How does a protein grip an exposed stretch of β-strand where greasy side chains sit among charged ones? Backbone groups and carboxylates give up water reluctantly and need polar partners in return, while the hydrocarbon between them needs a cover of the right shape. That is the problem facing a nanobody at this site on dihydrolipoamide acyltransferase from Pseudomonadota. All structures and binding changes here are computed predictions, not observations.

Target sequence: MELRIPQSGDAVTEVQLVEWHVADGAEVKEGDVVYSIESEKAVIDIEAPAAGKVKIIEQAGAFLAIGHLVGSVA

Starting nanobody: QVQLVESGGGVVQPGRSLRLSCAASGFTVYLATMGWYRQAPGKQRELVASIRRGSDYTNYADSVKGRFTISRDNSKNTMYLQMNSLKPEDTAVYYCARLAAYAGDEDGLKFYWGQGTQVTVSS

Structure prediction before any mutation:
């Protein structure tokens, strides 16, 4: 399962990846909060789409386009 | 089953105060990033204030900074919005939200919303 920056609004083209709430390689369950983004002045918690081990590709602090691959759950 | 129930709205004169409450069930408020949004007639829903999960870090829309304060009471699993120095432009339906979304490439963000409480500021 790929973790990609979701669309958060019609005019939004870029967001900041604020924080990972899990370590690289951590086991998660569907619905666990894995990372947060900041979009349009709101911090939004992104939940795991499935159970598995997290692989982190992008580090917290990065400004990333919508659809950019930030990690995976496998 | 996440539930959010807003209360505390009403009709007030400019310059007065209101305190909104958001009673939550199905999750622990302190462990979630929470926010207040508002929607005036004919306008898009906009962020008013937010408070980060597990911390006291808050953020506010420019139009409400210095007048509104977001907080929570963990013993009551409830979030609050203290609204001081209210202005007619603050008139809106106010929604509490859990700012969490299911990850997906195509679906976009799907927050957890309350049903809203009306705030009307008029002379």
């Amino acid at each position: 399962m790929e973790l990609r920056i979701p669309q958060s609004g019609d005019a939004v083209t870029e967001v900041q990846l604020v924080e990972w709430h899990v370590a690289d390689g951590a086991e998660v369950k569907e619905g666990d909060v894995v990372y947060s983004i900041e979009s349009e002045k709101a911090v939004i918690d992104i939940e795991a789409p499935a159970a598995g081990k997290v692989k982190i590709i992008e580090q917290a602090g990065a400004f990333l386009a919508i659809g950019h691959l930030v990690g995976s759950v496998a | 089953q996440v539930q959010l129930v807003e209360s505390g709205g009403g009709v007030v004169q400019p310059g007065r105060s209101l305190r909104l409450s958001c009673a939550a069930s199905g999750f622990t408020v302190y462990l979630a990033t929470m926010g207040w949004y508002r929607q005036a007639p004919g306008k898009q829903r906009e962020l008013v204030a937010s408070i980060r999960r597990g911390s006291d870090y808050t953020n506010y829309a420019d139009s409400v900074k210095g007048r509104f304060t977001i907080s929570r009471d963990n013993s009551k699993n409830t979030m609050y919005l203290q609204m001081n120095s209210l202005k007619p432009e603050d008139t809106a339906v106010y929604y509490c939200a859990r700012l969490a979304a299911y990850a997906g490439d195509e679906d976009g963000l799907k927050f957890y919303w309350g049903q809203g409480t009306q705030v009307t500021v008029s002379s």

Numbering runs sequentially along each chain and follows no antibody scheme. At the start, the binder's CDR3 loop pairs backbone to backbone with target D45 and E47, and binder R52, R53 and R98 form salt bridges with target E19, D45 and E47, respectively. Every edit is made in the binder, and each mutant is compared with the incumbent, the best design so far.

Binder L109, in CDR3, rests against target P6, S8 and I44 and shares a backbone hydrogen bond with target Q7. Which direction does binding move with L109->I?

Prediction: Downward. The mutant has no reliably modelled position on the target, so there are no new contacts to read. Isoleucine branches closer to the backbone than leucine does, which may fit poorly in the loop as it now stands.

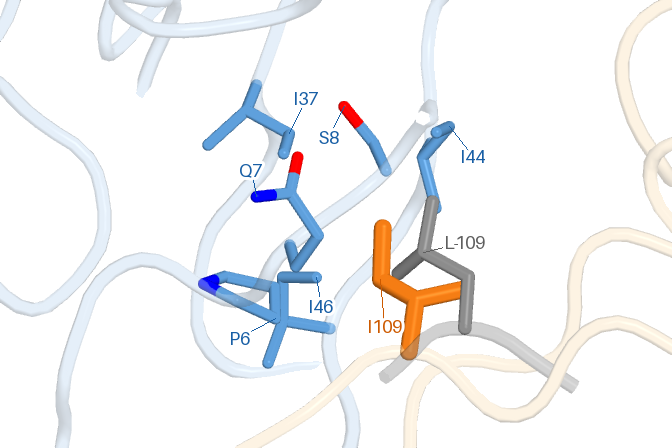
L109->I beside target P6, Q7, S8 and I44, with the old side chain gray, the new one orange and target residues blue. Each close-up shows one of several predicted models, with close polar atoms joined by dashes; the text goes by what most predictions agree on, which may be fewer bonds.

Binder L99, also in CDR3, bonds through its backbone to the backbone of target D45. Does L99->F help or hurt?

Prediction: It hurts, and the arrangement of the complex becomes uncertain. Perhaps the ring needs more room than is available where the two backbones meet.

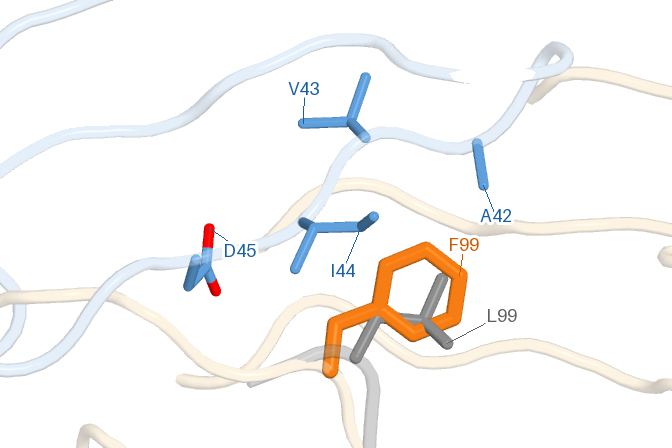
L99->F laid onto the earlier design's pose, near target A42, V43, I44 and D45.

Binder A101 makes backbone hydrogen bonds with target D45 and E47. What is the expected binding outcome of A101->G, which removes its methyl group?

Prediction: Probably improved binding, and this mutant becomes the incumbent. Glycine keeps those bonds. Binder Y102 gains contact with target E47 and A48, and binder L109 with target I46, although binder A103 leaves target P49. Losing the methyl plausibly lets the loop settle more closely along the strand.

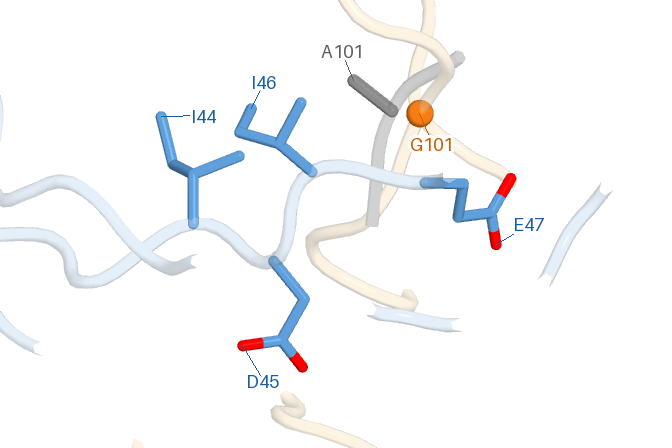
A101->G alongside target I44, D45, I46 and E47.

Binder D105 lies in CDR3 without any lasting contact with the target. Is the D105->N mutant worse at binding than the incumbent?

Prediction: No, they're comparable, and D105 stays. Asparagine finds no partner either, while binder Y102 loses touch with target E30 and A48. Removing a negative charge might seem useful against an acidic target, but this one is probably too remote to matter.

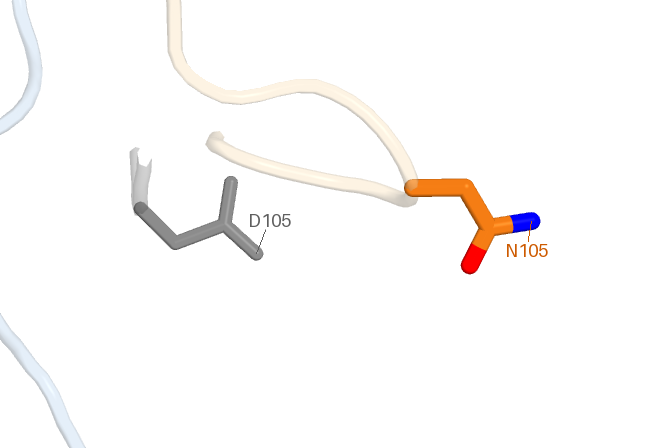
D105->N with the old binder laid onto the new pose and no target residue near enough to draw.

Binder L109 now touches target P6, S8, I44 and I46 and retains its backbone bond to target Q7. True or false: L109->M would boost the binder's affinity for the target.

Prediction: False; affinity goes down. Methionine reaches the same patch, but only touches target Q7 without bonding to it. Hydrogen bonds from binder T33 to target D45 and from binder R53 to target H21 also disappear. The longer, more flexible chain may preserve greasy contact at the expense of polar alignment.

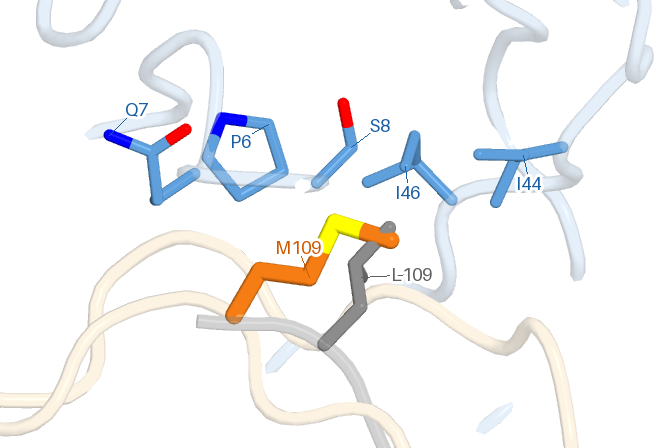
L109->M among target P6, Q7, S8, I44 and I46.

Consider binder L99 again, with its backbone bond to target D45. Which direction does binding move with L99->W?

Prediction: Downward. Tryptophan lies against target S8, A42 and I44 and hydrogen-bonds to the S8 backbone, but the binder shifts and the backbone bond to target D45 breaks. Binder R53 trades its salt bridge with target D45 for one with E47, while binder R52 picks up D45. The new contacts apparently cannot repay the disturbed strand pairing.

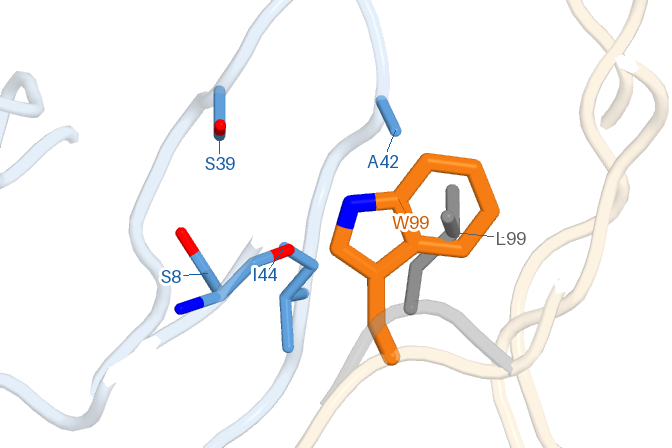
L99->W near target S8, S39, A42 and I44, with the old binder laid onto the new pose.

Binder A32, in CDR1, only grazes target D45. Does adding a hydroxyl through A32->S help or hurt?

Prediction: Neither, so alanine remains. Serine makes the same glancing contact, and its hydroxyl is presumably not placed to bond with the carboxylate.

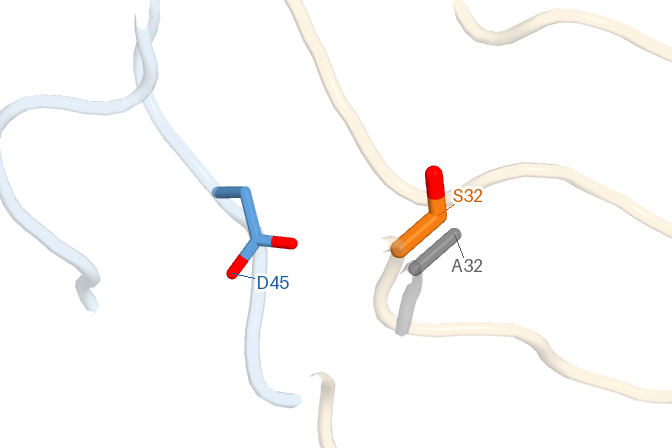
A32->S next to target D45.

Binder G101 holds target D45 and E47 through backbone alone. What is the expected binding outcome of G101->L?

Prediction: Probably much diminished binding. No dependable bound arrangement emerges. Since glycine outranks even alanine here, a reasonable inference is that leucine crowds the close approach of the two chains.

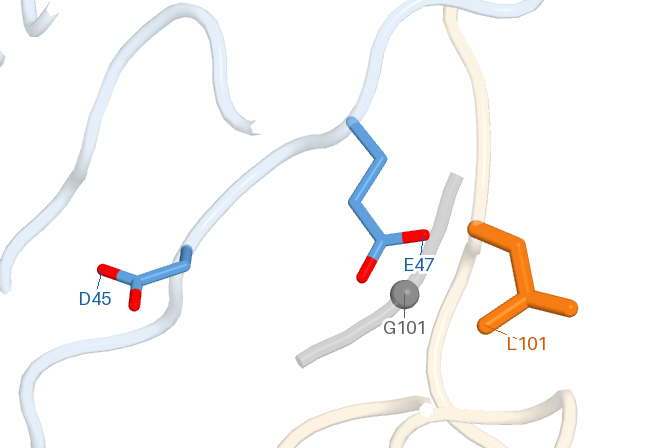
G101->L beside target D45 and E47.

Binder T33, in CDR1, hydrogen-bonds to target D45 through both backbone and side chain. Is the T33->R mutant worse at binding than the incumbent?

Prediction: Yes, worse, and where the binder sits becomes unclear. Arginine offers the complementary charge, but it is probably too long for a place where a short hydroxyl already reaches the acid.

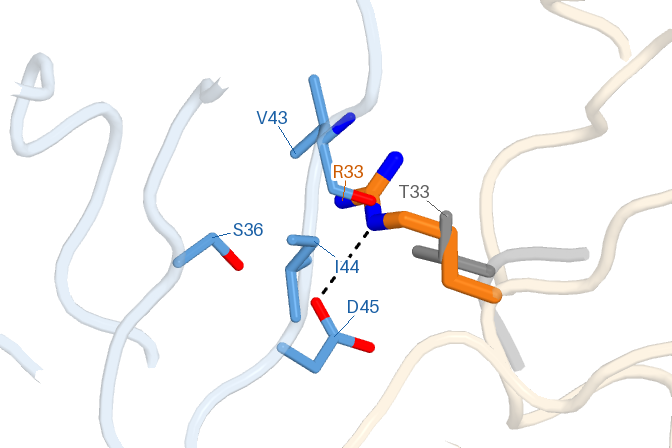
T33->R near target S36, V43, I44 and D45.

In the incumbent, binder A103 of CDR3 shares a backbone hydrogen bond with target E47. True or false: A103->R would boost affinity.

Prediction: False; affinity goes down. Arginine finds no stable partner, the binder moves, and neighbouring binder Y102 comes away from target E30, E47 and A48. The long side chain seems to unseat this part of the loop without earning a salt bridge.

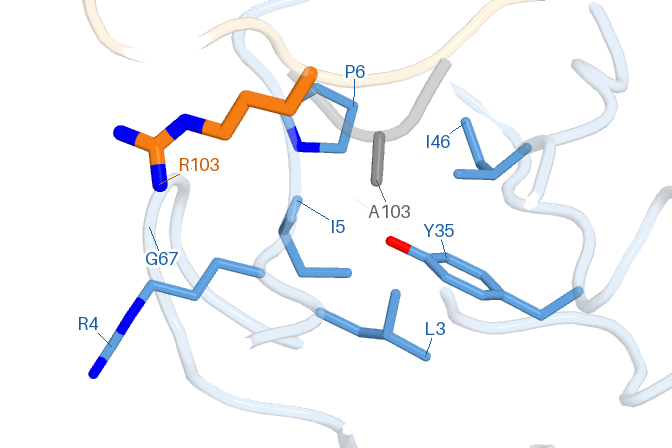
A103->R with target R4, P6, Y35 and I46 among the residues shown.

Binder L99 still pairs with the backbone of target D45. Which direction does binding move with L99->F, now that glycine occupies binder position 101?

Prediction: Downward again, with no trustworthy placement on the target. Whatever freedom the nearby glycine provides, it appears insufficient to accommodate a ring here.

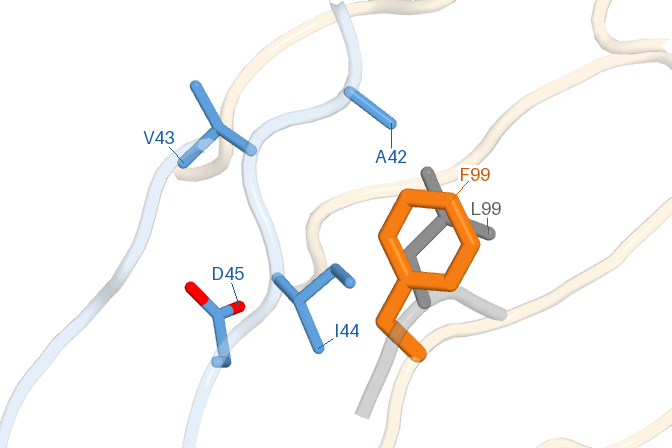
L99->F in the G101 background, laid onto the earlier design's pose beside target A42 through D45.

Between those two CDR3 positions, binder A100 leans on target D45. Does A100->G help or hurt?

Prediction: It helps, making this mutant the incumbent. Glycine only brushes target I44 and D45, and the binder repositions. In its framework, R45 gains a salt bridge to target D10 and L47 meets target E40. Meanwhile binder T33 loses its hydrogen bonds to target D45, and binder R52 its salt bridge to target E19. A more flexible loop may permit the move, but the contacts do not show why the trade is favorable.

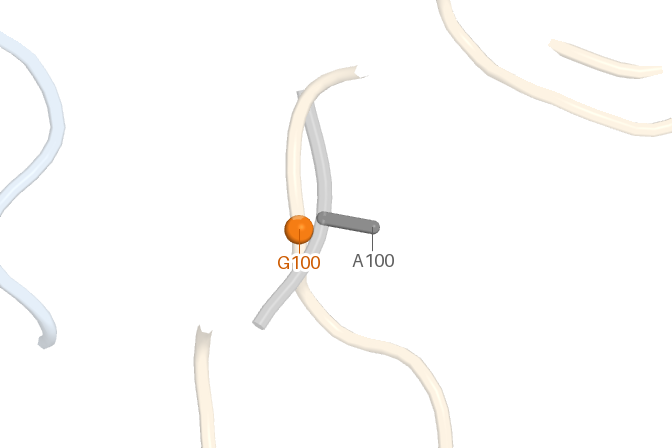
A100->G with the old binder laid onto the new pose and no target residue within drawing range.

Binder T33 is now left with just a faint contact to target V43. What is the expected binding outcome of T33->S?

Prediction: Probably greatly improved binding, and the edit is carried forward. The binder shifts again, and serine nestles against target V43 while bonding to target D45 through backbone and hydroxyl. Binder R52 regains target E19 and touches V18, and binder R53 meets target H21, as the framework contacts with target D10 and E40 lapse. Serine keeps threonine's hydroxyl without its methyl, which likely eases the approach to the carboxylate.

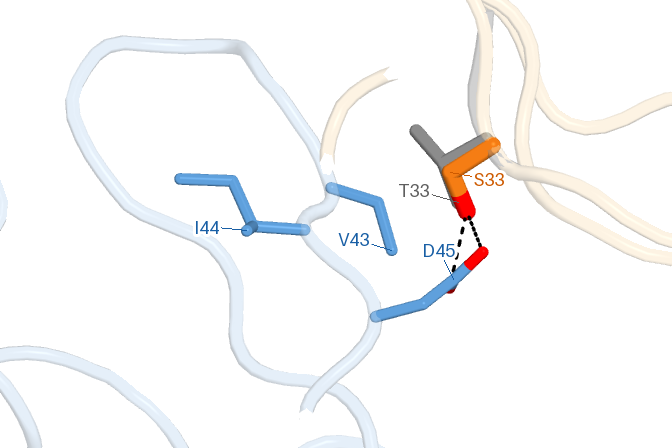
T33->S near target V43, I44 and D45, with the old binder laid onto the new pose.

In this incumbent, binder G100 skims target I44 and D45, and binder L109 touches target S8 and I44. Is the G100->A + L109->I mutant worse at binding?

Prediction: No, it's better, and both edits are kept. Alanine sits against target D45 and E47, while isoleucine covers target P6 and I44 and restores the backbone bond to target Q7. Binder R53 forms a salt bridge with target D45 and binder Y102 reaches target A48 and P49, though binder R52 leaves target V18. Each incoming residue ranks below its alternative in an earlier comparison, so context seems to matter, perhaps through binder S33 or the pairing itself. Neither edit can take the credit alone.

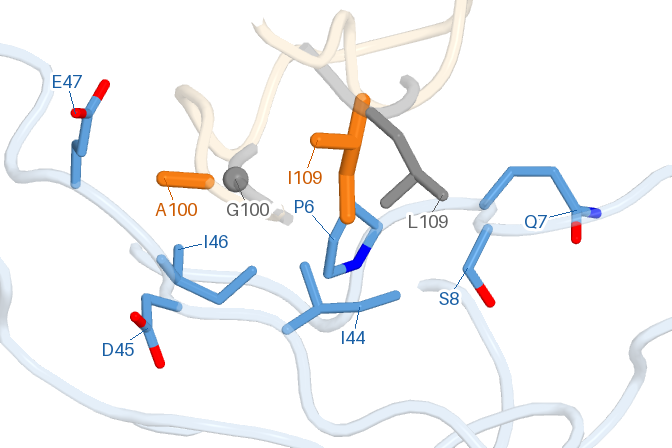
G100->A + L109->I with target P6 through S8 and I44 through E47.

Binder S50, in CDR2, hydrogen-bonds to the backbone of target K41 and touches target A42, while binder G101 pairs with target D45 and E47. True or false: S50->D + G101->R would boost affinity.

Prediction: False; affinity falls sharply. Aspartate loses the hydrogen bond and scarcely reaches target K41 and A42. Arginine keeps the backbone pairing, contacts target P6 and I46, and bonds to the backbone of target Q7. Elsewhere, binder S33 leaves target V43, binder R53 loses its salt bridge to target D45, and binder Y57 its hydrogen bond to target E38. A carboxylate cannot donate a hydrogen bond as serine can, and arginine's bulk may strain the fit, but their effects cannot be separated.

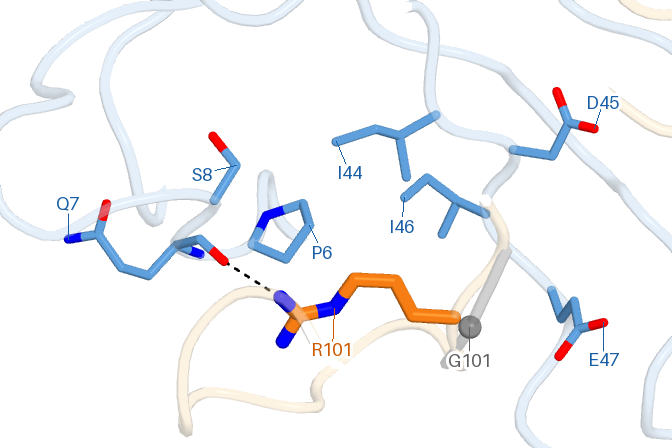
G101->R near target P6, Q7, D45, I46 and E47.

Binder L99 and I109 both touch target I44. The former also bonds to the backbone of target D45, and the latter touches target P6 and bonds to the backbone of target Q7. Which direction does binding move with L99->V + I109->Y?

Prediction: Steeply downward. Valine keeps leucine's contacts. Tyrosine lies against target P6, S8 and I44, exchanging the Q7 bond for hydrogen bonds to the P6 and S8 backbone. CDR2 is disturbed too: despite some new contacts, binder S50 loses target K41 and A42, and binder R52 its salt bridge to target E19. The ring may push the interface out of alignment, though the smaller valine could share the blame.

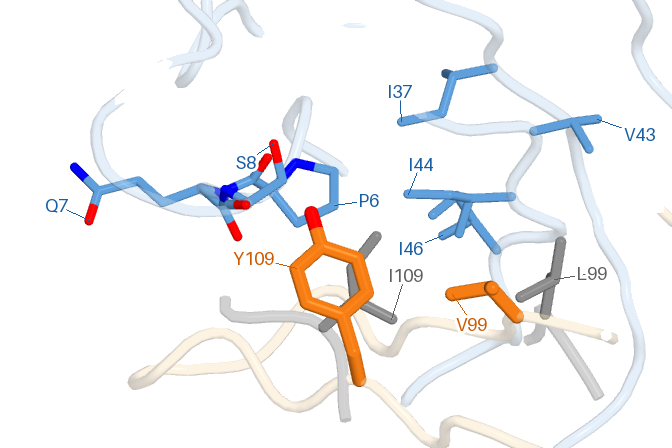
L99->V + I109->Y among target P6, Q7, S8, V43, I44 and I46.

The best design overall is therefore the G100->A + L109->I mutant. With position 100 back at alanine, it differs from the start by T33->S + A101->G + L109->I. It is predicted to bind far better than the start, and its interface is modelled with confidence.

Its sequence: QVQLVESGGGVVQPGRSLRLSCAASGFTVYLASMGWYRQAPGKQRELVASIRRGSDYTNYADSVKGRFTISRDNSKNTMYLQMNSLKPEDTAVYYCARLAGYAGDEDGIKFYWGQGTQVTVSS

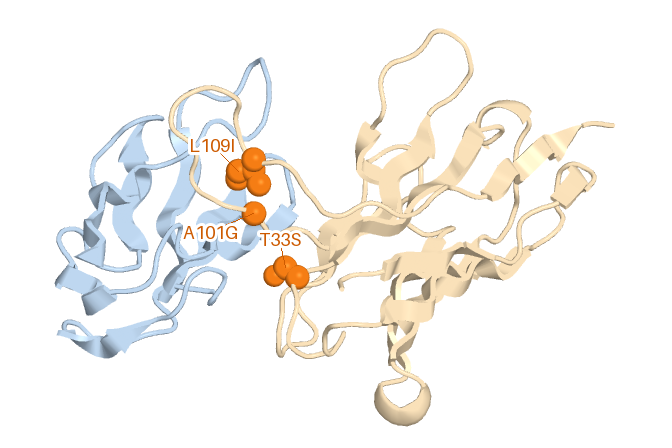
The whole final complex, with the target pale blue, the binder pale orange and the side chains that differ from the start as orange spheres.

So what does this target want? The predictions favor close backbone pairing with target D45 and E47, carried by leucine at binder position 99 and glycine at 101, with a small hydroxyl at binder 33 to meet target D45. They favor a branched aliphatic side chain at binder 109 over target P6 and I44. The choice of leucine or isoleucine there, like that of alanine or glycine at binder 100, depends on the rest of the design.

Around that core, the favored design keeps binder R52, R53 and R98 opposite target E19, D45 and E47. Binder S50, N59 and D62 hold target K41, binder Y57 bonds to target E38, binder F111 covers target I44, and binder Y102 spreads across target E30 and E47 through P49.

The predictions argue against aromatic rings at binder 99, bulk at 101, methionine at 109, and arginine at 33 or 103, however acidic the target looks. Aspartate at binder 50, valine at 99 and tyrosine at 109 are suspect, though each appears only alongside another edit. At this site, leaving the backbones room to meet is expected to do more for binding than adding size or charge.